Client: This site on an asparagine synthetase domain-containing protein from Actinomycetes sets greasy helical surfaces beside charged arginines. How does an antibody Fv cover the hydrocarbon while satisfying the charges?

The target is: MPIRHWLRDEMYGWARDIVRDSQADHLVDLAAVSRMIDAHREGPIDHSRRIWTLLVFLIWHGIFVEDRIRPEIPEPAYPVML

The starting Fv is: VH: QVQLVQSGAEVKKPGSSVKVSCKASGGIIRKLIISWVRQAPGQGLEWMGWIFVVLGKPNYAQKFQGRVIITADESSNTAYMELNSLKSEDTAVYYCAKIDFYYDPDDPLDIAPAPDIWGQGTMVTVSS VL: DIVLTQTPLSLPVSLGDQASISCRSSQSLVDSDGYTSFHWYLQKPGQSPKLLIYKVSNRASGVPDRFSGSGSGTDFTLKISRVEAEDLGVYFCSQNYDFDLWTFGAGTKLELK

Here is the predicted structure of the unmutated complex.
């Protein structure tokens, strides 16, 4: 419930930044992920759970495959309600 | 190849707590997403929650919210599941499992998390 | 909540037989984005569950091609073209809505006649 709201407001920019900075474009269509985040924000359909799964994957990839994201992740940059 | 080795069987009284350990080898716990699942005698599998250390707080199934505590200790490379206020219906084999991501190269938005490597299980018996 | 109903609960076979196991969901497993997260596990005697088929029809690494999965919406099927002794055990279907609402079927025991 809170992630649905947060991805439309407080965490929207953060989510878009995760996708923009990702190097996982050979595994995931990053442009399509960005469109899904925008569709969630602007439309009536709740895409939050799908978006969150994609974001968890992209964060994992950014830290452990790309060595790009630092392990220390500030509150509330990641939802705690998963 | 990651392996998950769990702590031994436990016999507990109603109202007490149990803490099951899940030690990883062949991989670093910080890189793993660990799920906990239980199987009561004669019943199917029941998901309890998961943890990815990088994301901070664990995630709990609604049924267990308030009774379960899932943690990980990077120094011992071990994940833990603690279940409080035990009842006889909590008698089960408790499994930890590593979650991996499964995707279709032809549909790059179709990524699903699923457990792929399981610990051997820990029998917890709750009786008077 | 989503309930997965497996049939049959027990499936006696002879080695070499075809086997077919069904799993029916109480509601469509197609999420709001059109994706289905439905899997099959095998729990061999004295072992923990192992992933067999992921995302309806994809065989996990090392799973022989005699195993096939199919289905959509509410109805899913696992088929074994020629049962071997190593295939005996309990088969579970499962679904998850991403990291949420994880459920499993009650299991189907594949056993010798």
């Amino acid at each position: 419930m809170p992630i649905r709201h947060w991805l439309r407001d407080e965490m929207y920019g953060w989510a878009r930044d995760i996708v923009r900075d990702s190097q996982a474009d050979h595994l995931v269509d990053l442009a399509a992920v960005s469109r899904m985040i925008d569709a969630h924000r602007e439309g009536p359909i709740d895409h939050s759970r799908r978006i969150w799964t994609l974001l968890v994957f992209l964060i994992w990839h950014g830290i452990f495959v790309e060595d790009r994201i630092r392990p220390e992740i500030p509150e509330p940059a990641y939802p705690v309600m998963l | 190849q990651v392996q998950l080795v769990q702590s031994g069987a436990e016999v507990k009284k109603p109202g007490s707590s149990v803490k099951v350990s899940c030690k990883a080898s062949g991989g670093i716990i910080r890189k793993l997403i660990i799920s906990w699942v239980r199987q009561a005698p004669g019943q199917g599998l029941e998901w309890m929650g998961w943890i990815f250390v990088v994301l901070g707080k664990p995630n709990y199934a609604q049924k267990f919210q308030g009774r379960v505590i899932i943690t990980a200790d990077e120094s011992s490379n071990t994940a833990y599941m603690e279940l409080n206020s035990l009842k006889s219906e909590d008698t089960a084999v408790y499994y930890c499992a590593k979650i991996d991501f499964y995707y279709d190269p032809d549909d790059p938005l179709d990524i699903a998390p699923a457990p792929d490597i399981w610990g051997q299980g820990t029998m917890v018996t709750v009786s008077s | 909540d989503i309930v997965l109903t497996q049939t049959p609960l027990s499936l006696p076979v002879s080695l070499g037989d075809q086997a077919s196991i069904s799993c029916r969901s109480s509601q469509s497993l197609v999420d709001s984005d059109g994706y289905t997260s439905f899997h099959w596990y095998l729990q061999k005697p004295g072992q923990s569950p192992k992933l067999l088929i992921y995302k309806v029809s994809n065989r996990a690494s090392g799973v022989p091609d005699r195993f096939s999965g199919s289905g959509s919406g509410t109805d899913f099927t696992l088929k074994i073209s020629r049962v071997e002794a190593e295939d005996l055990g309990v088969y579970f279907c499962s679904q998850n809505y991403d990291f949420d609402l994880w459920t499993f079927g009650a299991g189907t025991k594949l056993e010798l006649k």

Consultant: Initially, VH loops cover the target's hydrophobic residues, including F57, W60 and F64, while VL meets H47, R49 and R50. Numbering is sequential along each chain; binder residues carry VH or VL, and unlabelled ones are the target's. Every structure and outcome here is computed, not measured.

Client: Is the binder worse after VH P58F/L109W than the baseline, our best design so far?

Consultant: Yes, it is predicted to bind worse. VH L109, in CDR-H3, nestles against A32, V33 and L54, while VH P58, in CDR-H2, makes no stable contact. Tryptophan may be too bulky there, but the variant has no reliable pose, and either mutation could be responsible.

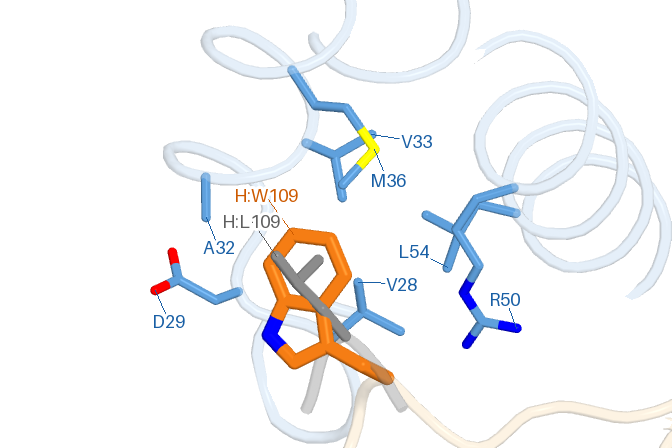
VH L109W near A32, V33 and L54, with the old side chain gray, the new one orange and target residues blue. The close-ups each come from a single predicted structure, whose polar contacts are dashed; the description keeps to bonds found in a majority of the models.

Client: Would VH K57V hurt the binder's grip?

Consultant: No, predicted binding holds steady. Neither lysine nor valine consistently reaches the target from this CDR-H2 position, which probably explains the indifference. The baseline stays.

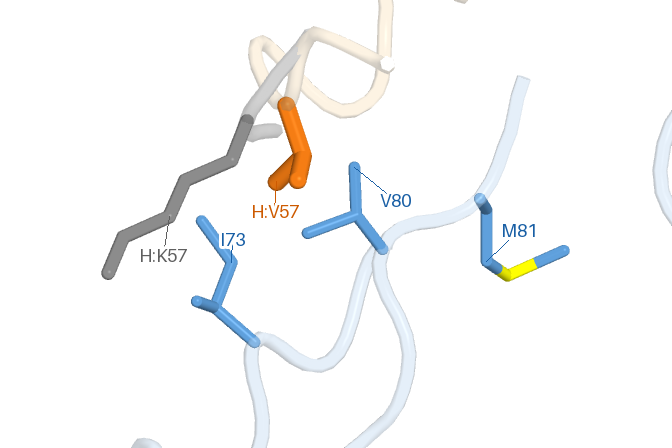
VH K57V near I73, V80 and M81, with the old binder overlaid on the new pose.

Client: Up, down or flat: how does VH K31H/P108V affect binding?

Consultant: Sharply down, in the prediction. VH K31, in CDR-H1, lies against F64 and hydrogen-bonds through its backbone to W60; VH P108, in CDR-H3, rests on V28 and D29. Two separate footholds may be disturbed, though the variant's placement is too uncertain to tell.

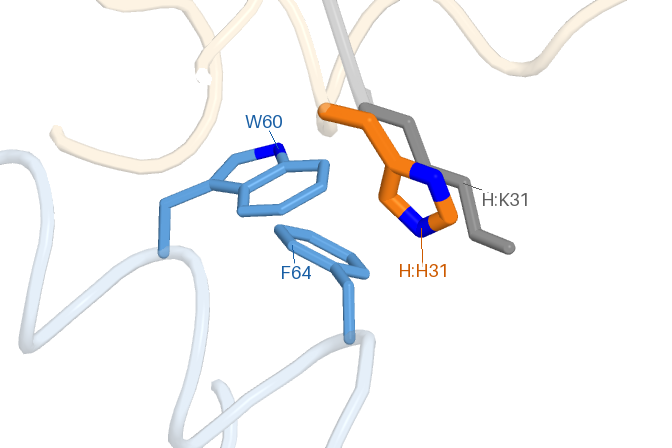
VH K31H beside W60 and F64, overlaid on the baseline pose.

Client: Evaluate VH F101P/L109S against the baseline.

Consultant: It is expected to underperform. In CDR-H3, VH F101 covers V56 and F57, and VH L109 covers A32, V33 and L54. Both replacements shed hydrophobic surface, and proline also constrains the backbone. Without a dependable pose, these remain plausible causes only.

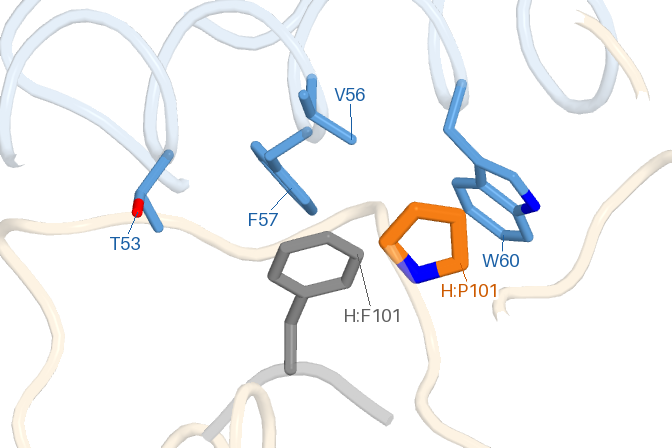
VH F101P near V56 and F57, overlaid on the baseline pose.

Client: Which direction does binding move with VH L109T plus VL F38L/W102D?

Consultant: Nowhere; the prediction stays flat, and the baseline stands. VH T109 trades leucine's packing for a backbone hydrogen bond to R50. Neither VL position engages the target before or after, and contacts elsewhere with V28, M36 and V56 disappear. Gains and losses may cancel.

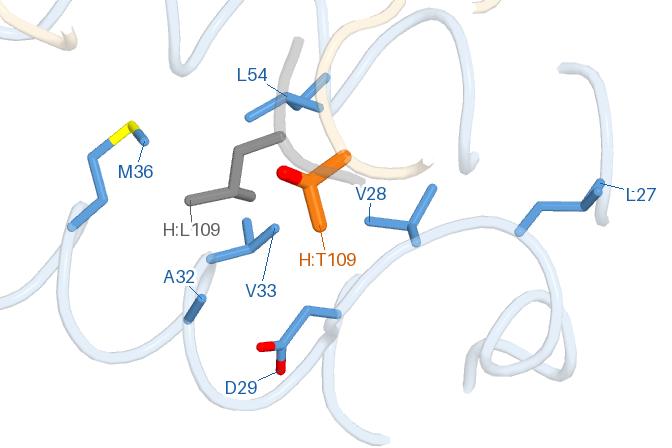
VH L109T near A32, V33, M36 and L54.

Client: Is the binder worse after VH L55F/Y103L?

Consultant: No, it is predicted to bind better, and this becomes the baseline. VH L55, in CDR-H2, only grazes the target, whereas phenylalanine settles among I59, I63, P71, Y78 and L82. In CDR-H3, VH L103 keeps tyrosine's contact with L27 and adds F57. Fuller hydrophobic packing probably helps, though the two contributions cannot be separated.

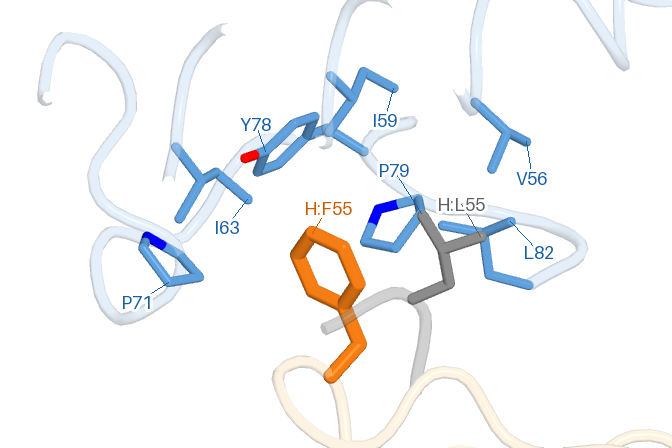
VH L55F among I59, I63, P71, Y78 and L82.

Client: Would VH L109T alone hurt the grip?

Consultant: No, it improves predicted binding and is carried forward. Threonine keeps A32 and V33, exchanges L54 for M36, and gives up a backbone hydrogen bond to R50. Nearby, VH D107 and VH D110 gain salt bridges to R50, and VH P108 gains a backbone hydrogen bond with D29, although some packing elsewhere is lost. The smaller residue may let the loop resettle. Its earlier flat result comes with different companion mutations and another baseline, so context seems to matter.

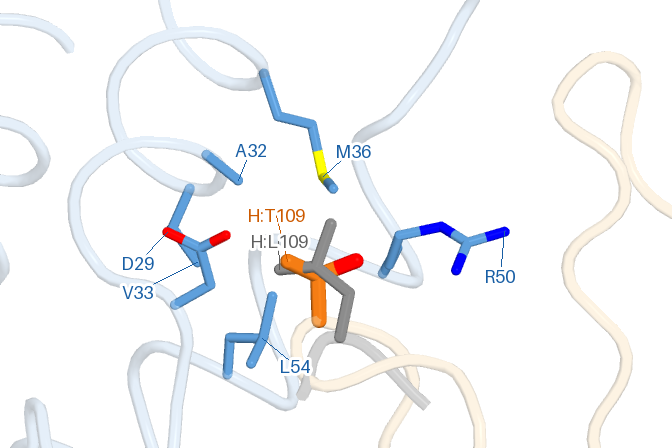
VH L109T near A32, V33, M36 and R50.

Client: Up, down or flat for VH P113L plus VL N96D/W102D?

Consultant: Up, by prediction, and all three join the baseline. VH P113, in CDR-H3, merely brushes T53, while leucine lies against both W52 and T53. In CDR-L3, VL D96 retains asparagine's backbone hydrogen bond to R49, and VL position 102 still has no stable contact. Packing elsewhere grows on W52, W60 and P79 as some VL contacts with the arginines go. Leucine's reach and added negative charge could both help; neither is isolated.

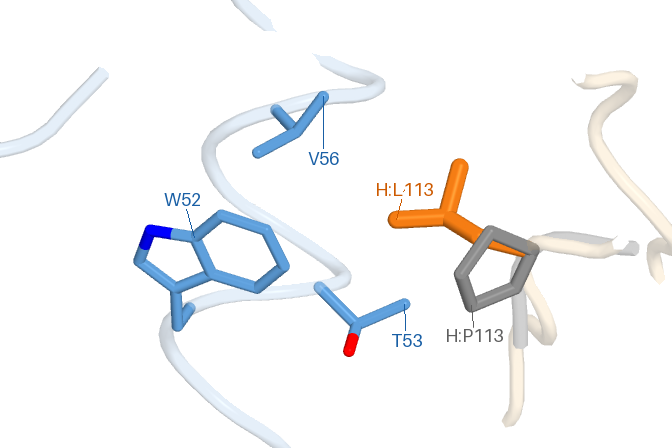
VH P113L beside W52, T53 and V56.

Client: How does VH F52L plus VL D98T compare with the baseline?

Consultant: It is expected to underperform. VH F52, in CDR-H2, presses against W60 and L82, but leucine only skims W60. VL position 98 hardly reaches R49 either way, so losing the aromatic ring is the likelier cause.

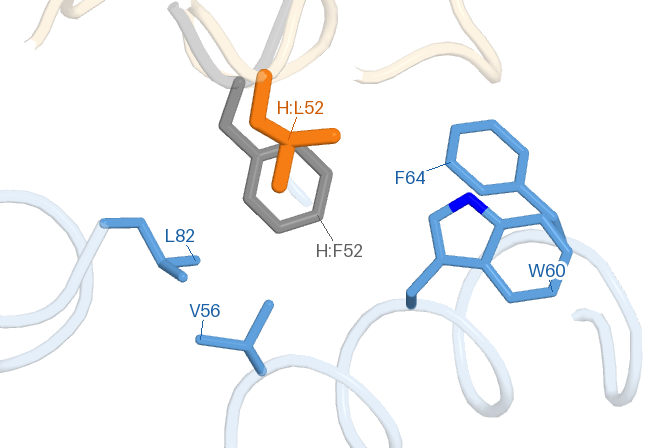
VH F52L near W60 and L82.

Client: Which way does binding move with VH I111N?

Consultant: Steeply downward, in the prediction. VH I111, in CDR-H3, sits against T53, L54 and F57. The variant cannot be placed reliably, but a polar amide would probably pay to shed water in that largely greasy spot.

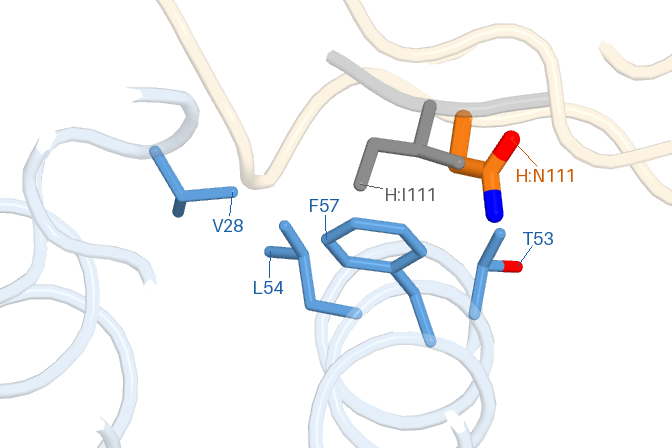
VH I111N near T53, L54 and F57, overlaid on the baseline pose.

Client: Is the binder worse after VH T109D plus VL S37H?

Consultant: Yes, predicted binding is far worse. VH T109 now touches M36; aspartate instead meets A32 and forms a salt bridge and backbone hydrogen bond with R50, while VH D107 loses its own bridge. In CDR-L1, VL H37 loses serine's faint contact with R49. Crowded negative charge may be costly, despite a new bridge from VH R30 to E72, but the histidine could contribute too.

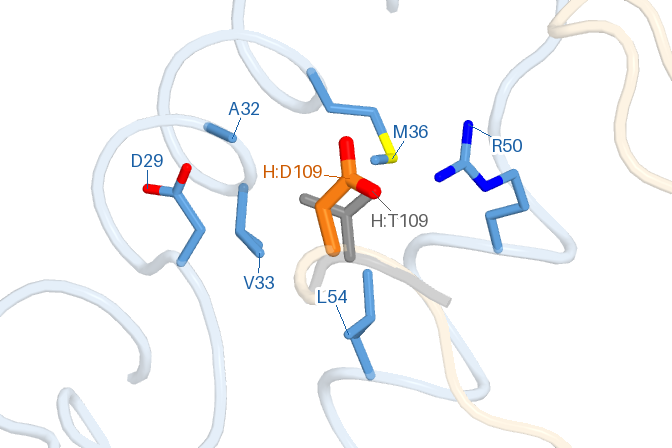
VH T109D near A32, M36 and R50.

Client: Would VH K31V/L113I hurt the grip?

Consultant: Yes, it greatly weakens predicted binding. VH K31 holds W60 and F64, and VH L113 covers W52 and T53. Both replacements branch close to the backbone, which may spoil the fit, though no trustworthy pose shows how.

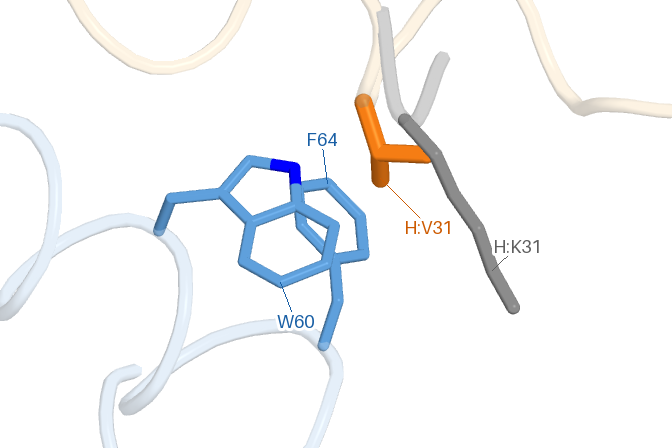
VH K31V beside W60 and F64, overlaid on the baseline pose.

Client: Up, down or flat for VH P108I?

Consultant: Far down, as modelled. Isoleucine still touches V28 and D29, but the backbone hydrogen bond with D29 disappears, and VH L113 leaves W52 and T53. Proline's ring probably holds CDR-H3 in a shape that supports both patches.

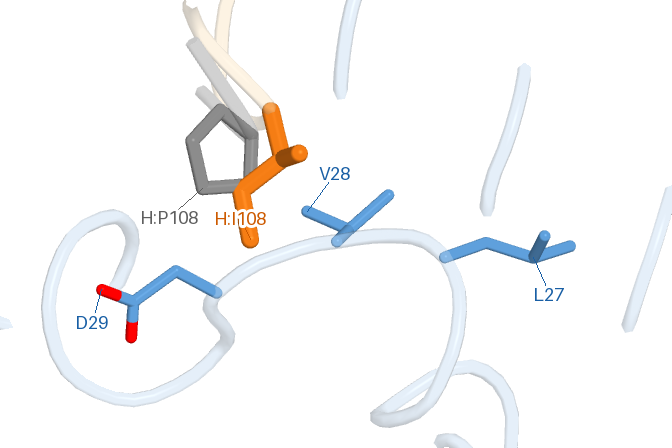
VH P108I beside L27, V28 and D29.

Client: Evaluate VH K31H/V54Y against the baseline.

Consultant: It is expected to underperform badly. VH H31 preserves lysine's contacts with W60 and F64. In CDR-H2, VH Y54 keeps F64 but swaps P71 for I63 and R70. Its neighbours change partners too, with VH F55 losing P71 and VH K57 losing P79. The large ring may displace the loop, although histidine cannot be cleared.

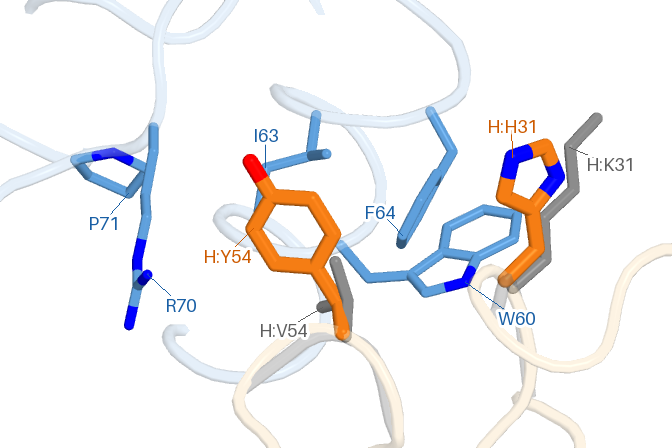
VH K31H/V54Y near W60, I63, F64, R70 and P71.

Client: Which direction does binding move with VH V54L?

Consultant: Sharply downward, by prediction. Leucine keeps F64 and trades P71 for I63, while VH F55 loses I59, I63 and P71. A regained salt bridge from VL D31 to R49 does not compensate. As with tyrosine, extra bulk here appears to disturb the neighbouring phenylalanine.

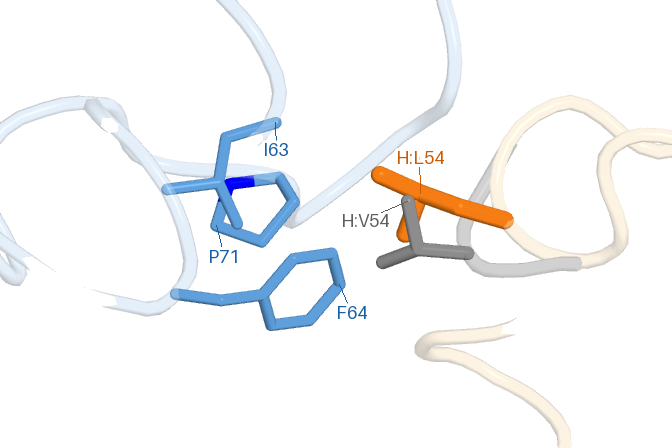
VH V54L near I63, F64 and P71.

Client: Is the binder worse after VL D98A?

Consultant: No, it is predicted to bind about the same, so the baseline stays. This CDR-L3 aspartate only brushes R49, and alanine only brushes W52. Other VL contacts with R49 return while contacts with V28, D46 and F57 drop away, apparently evening out.

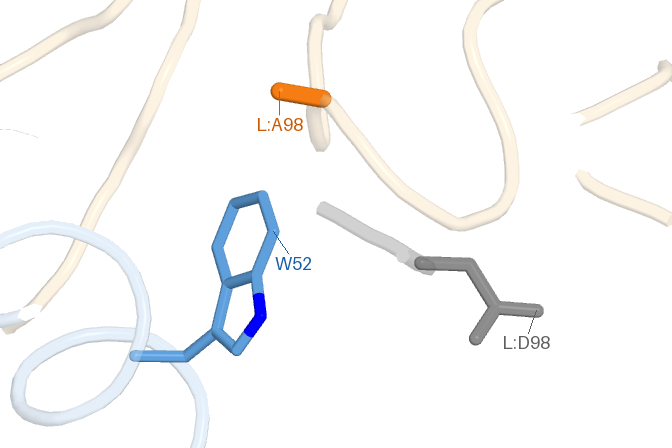
VL D98A near W52, with the old binder overlaid on the new pose.

Client: Would VH F55W hurt the grip?

Consultant: Yes, modelled binding is much weaker. Tryptophan keeps I59 and reaches I73 but abandons I63, P71, Y78 and L82, and neighbouring residues lose L82 and P79. The pocket seems sized for phenylalanine, with leucine underfilling it and tryptophan too large.

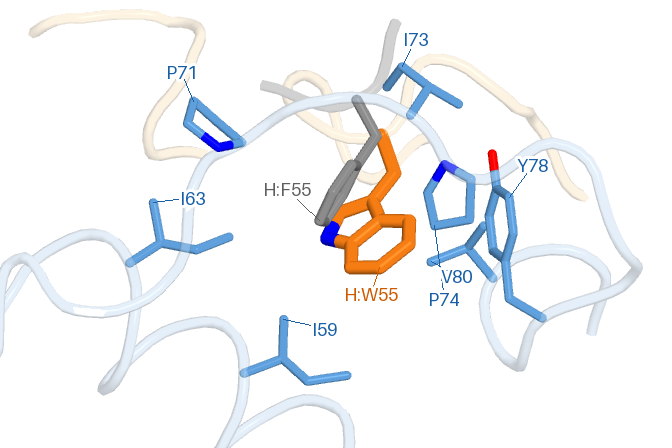
VH F55W near I59, I63, P71, I73 and Y78.

Client: Which design comes out best overall?

Consultant: The one carrying VH L55F/Y103L/L109T/P113L and VL N96D/W102D. It is predicted to bind far better than the start, with a confidently modelled interface.

Its sequence is: VH: QVQLVQSGAEVKKPGSSVKVSCKASGGIIRKLIISWVRQAPGQGLEWMGWIFVVFGKPNYAQKFQGRVIITADESSNTAYMELNSLKSEDTAVYYCAKIDFYLDPDDPTDIALAPDIWGQGTMVTVSS VL: DIVLTQTPLSLPVSLGDQASISCRSSQSLVDSDGYTSFHWYLQKPGQSPKLLIYKVSNRASGVPDRFSGSGSGTDFTLKISRVEAEDLGVYFCSQDYDFDLDTFGAGTKLELK

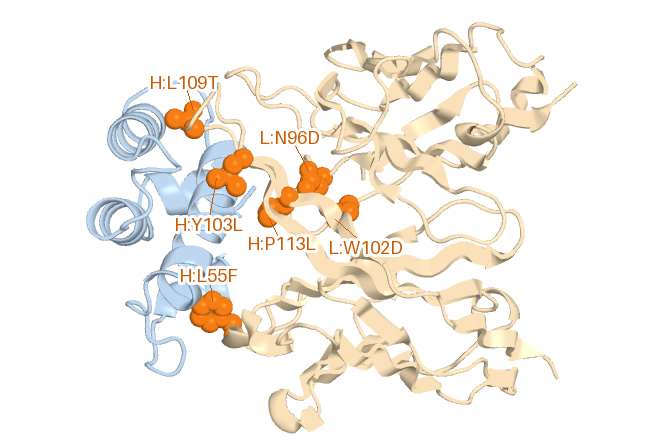
The final complex, with the target pale blue, the binder pale orange and side chains that differ from the start as orange spheres.

Client: So what does this target want from a binder?

Consultant: The predictions favor closely sized hydrophobic side chains. In CDR-H2, that means an aromatic at VH 52 against W60, a compact valine at VH 54, and phenylalanine at VH 55 among I59, I63 and Y78. In CDR-H3, VH F101, VH L103, VH I111 and VH L113 cover the helix from W52 to W60, supported by rigid VH P108 and small, neutral VH T109. VH K31 is worth keeping against F64, though its replacements only appear alongside other mutations.

At the charged edge, they favor acids around R50, namely VH D107, VH D110 and VL D33, with CDR-L3 backbone hydrogen bonds and aromatic VL F99 at R49. They argue against extra bulk at VH 54, tryptophan at VH 55, a polar residue at VH 111, losing the proline at VH 108 and, less certainly, another acid at VH 109.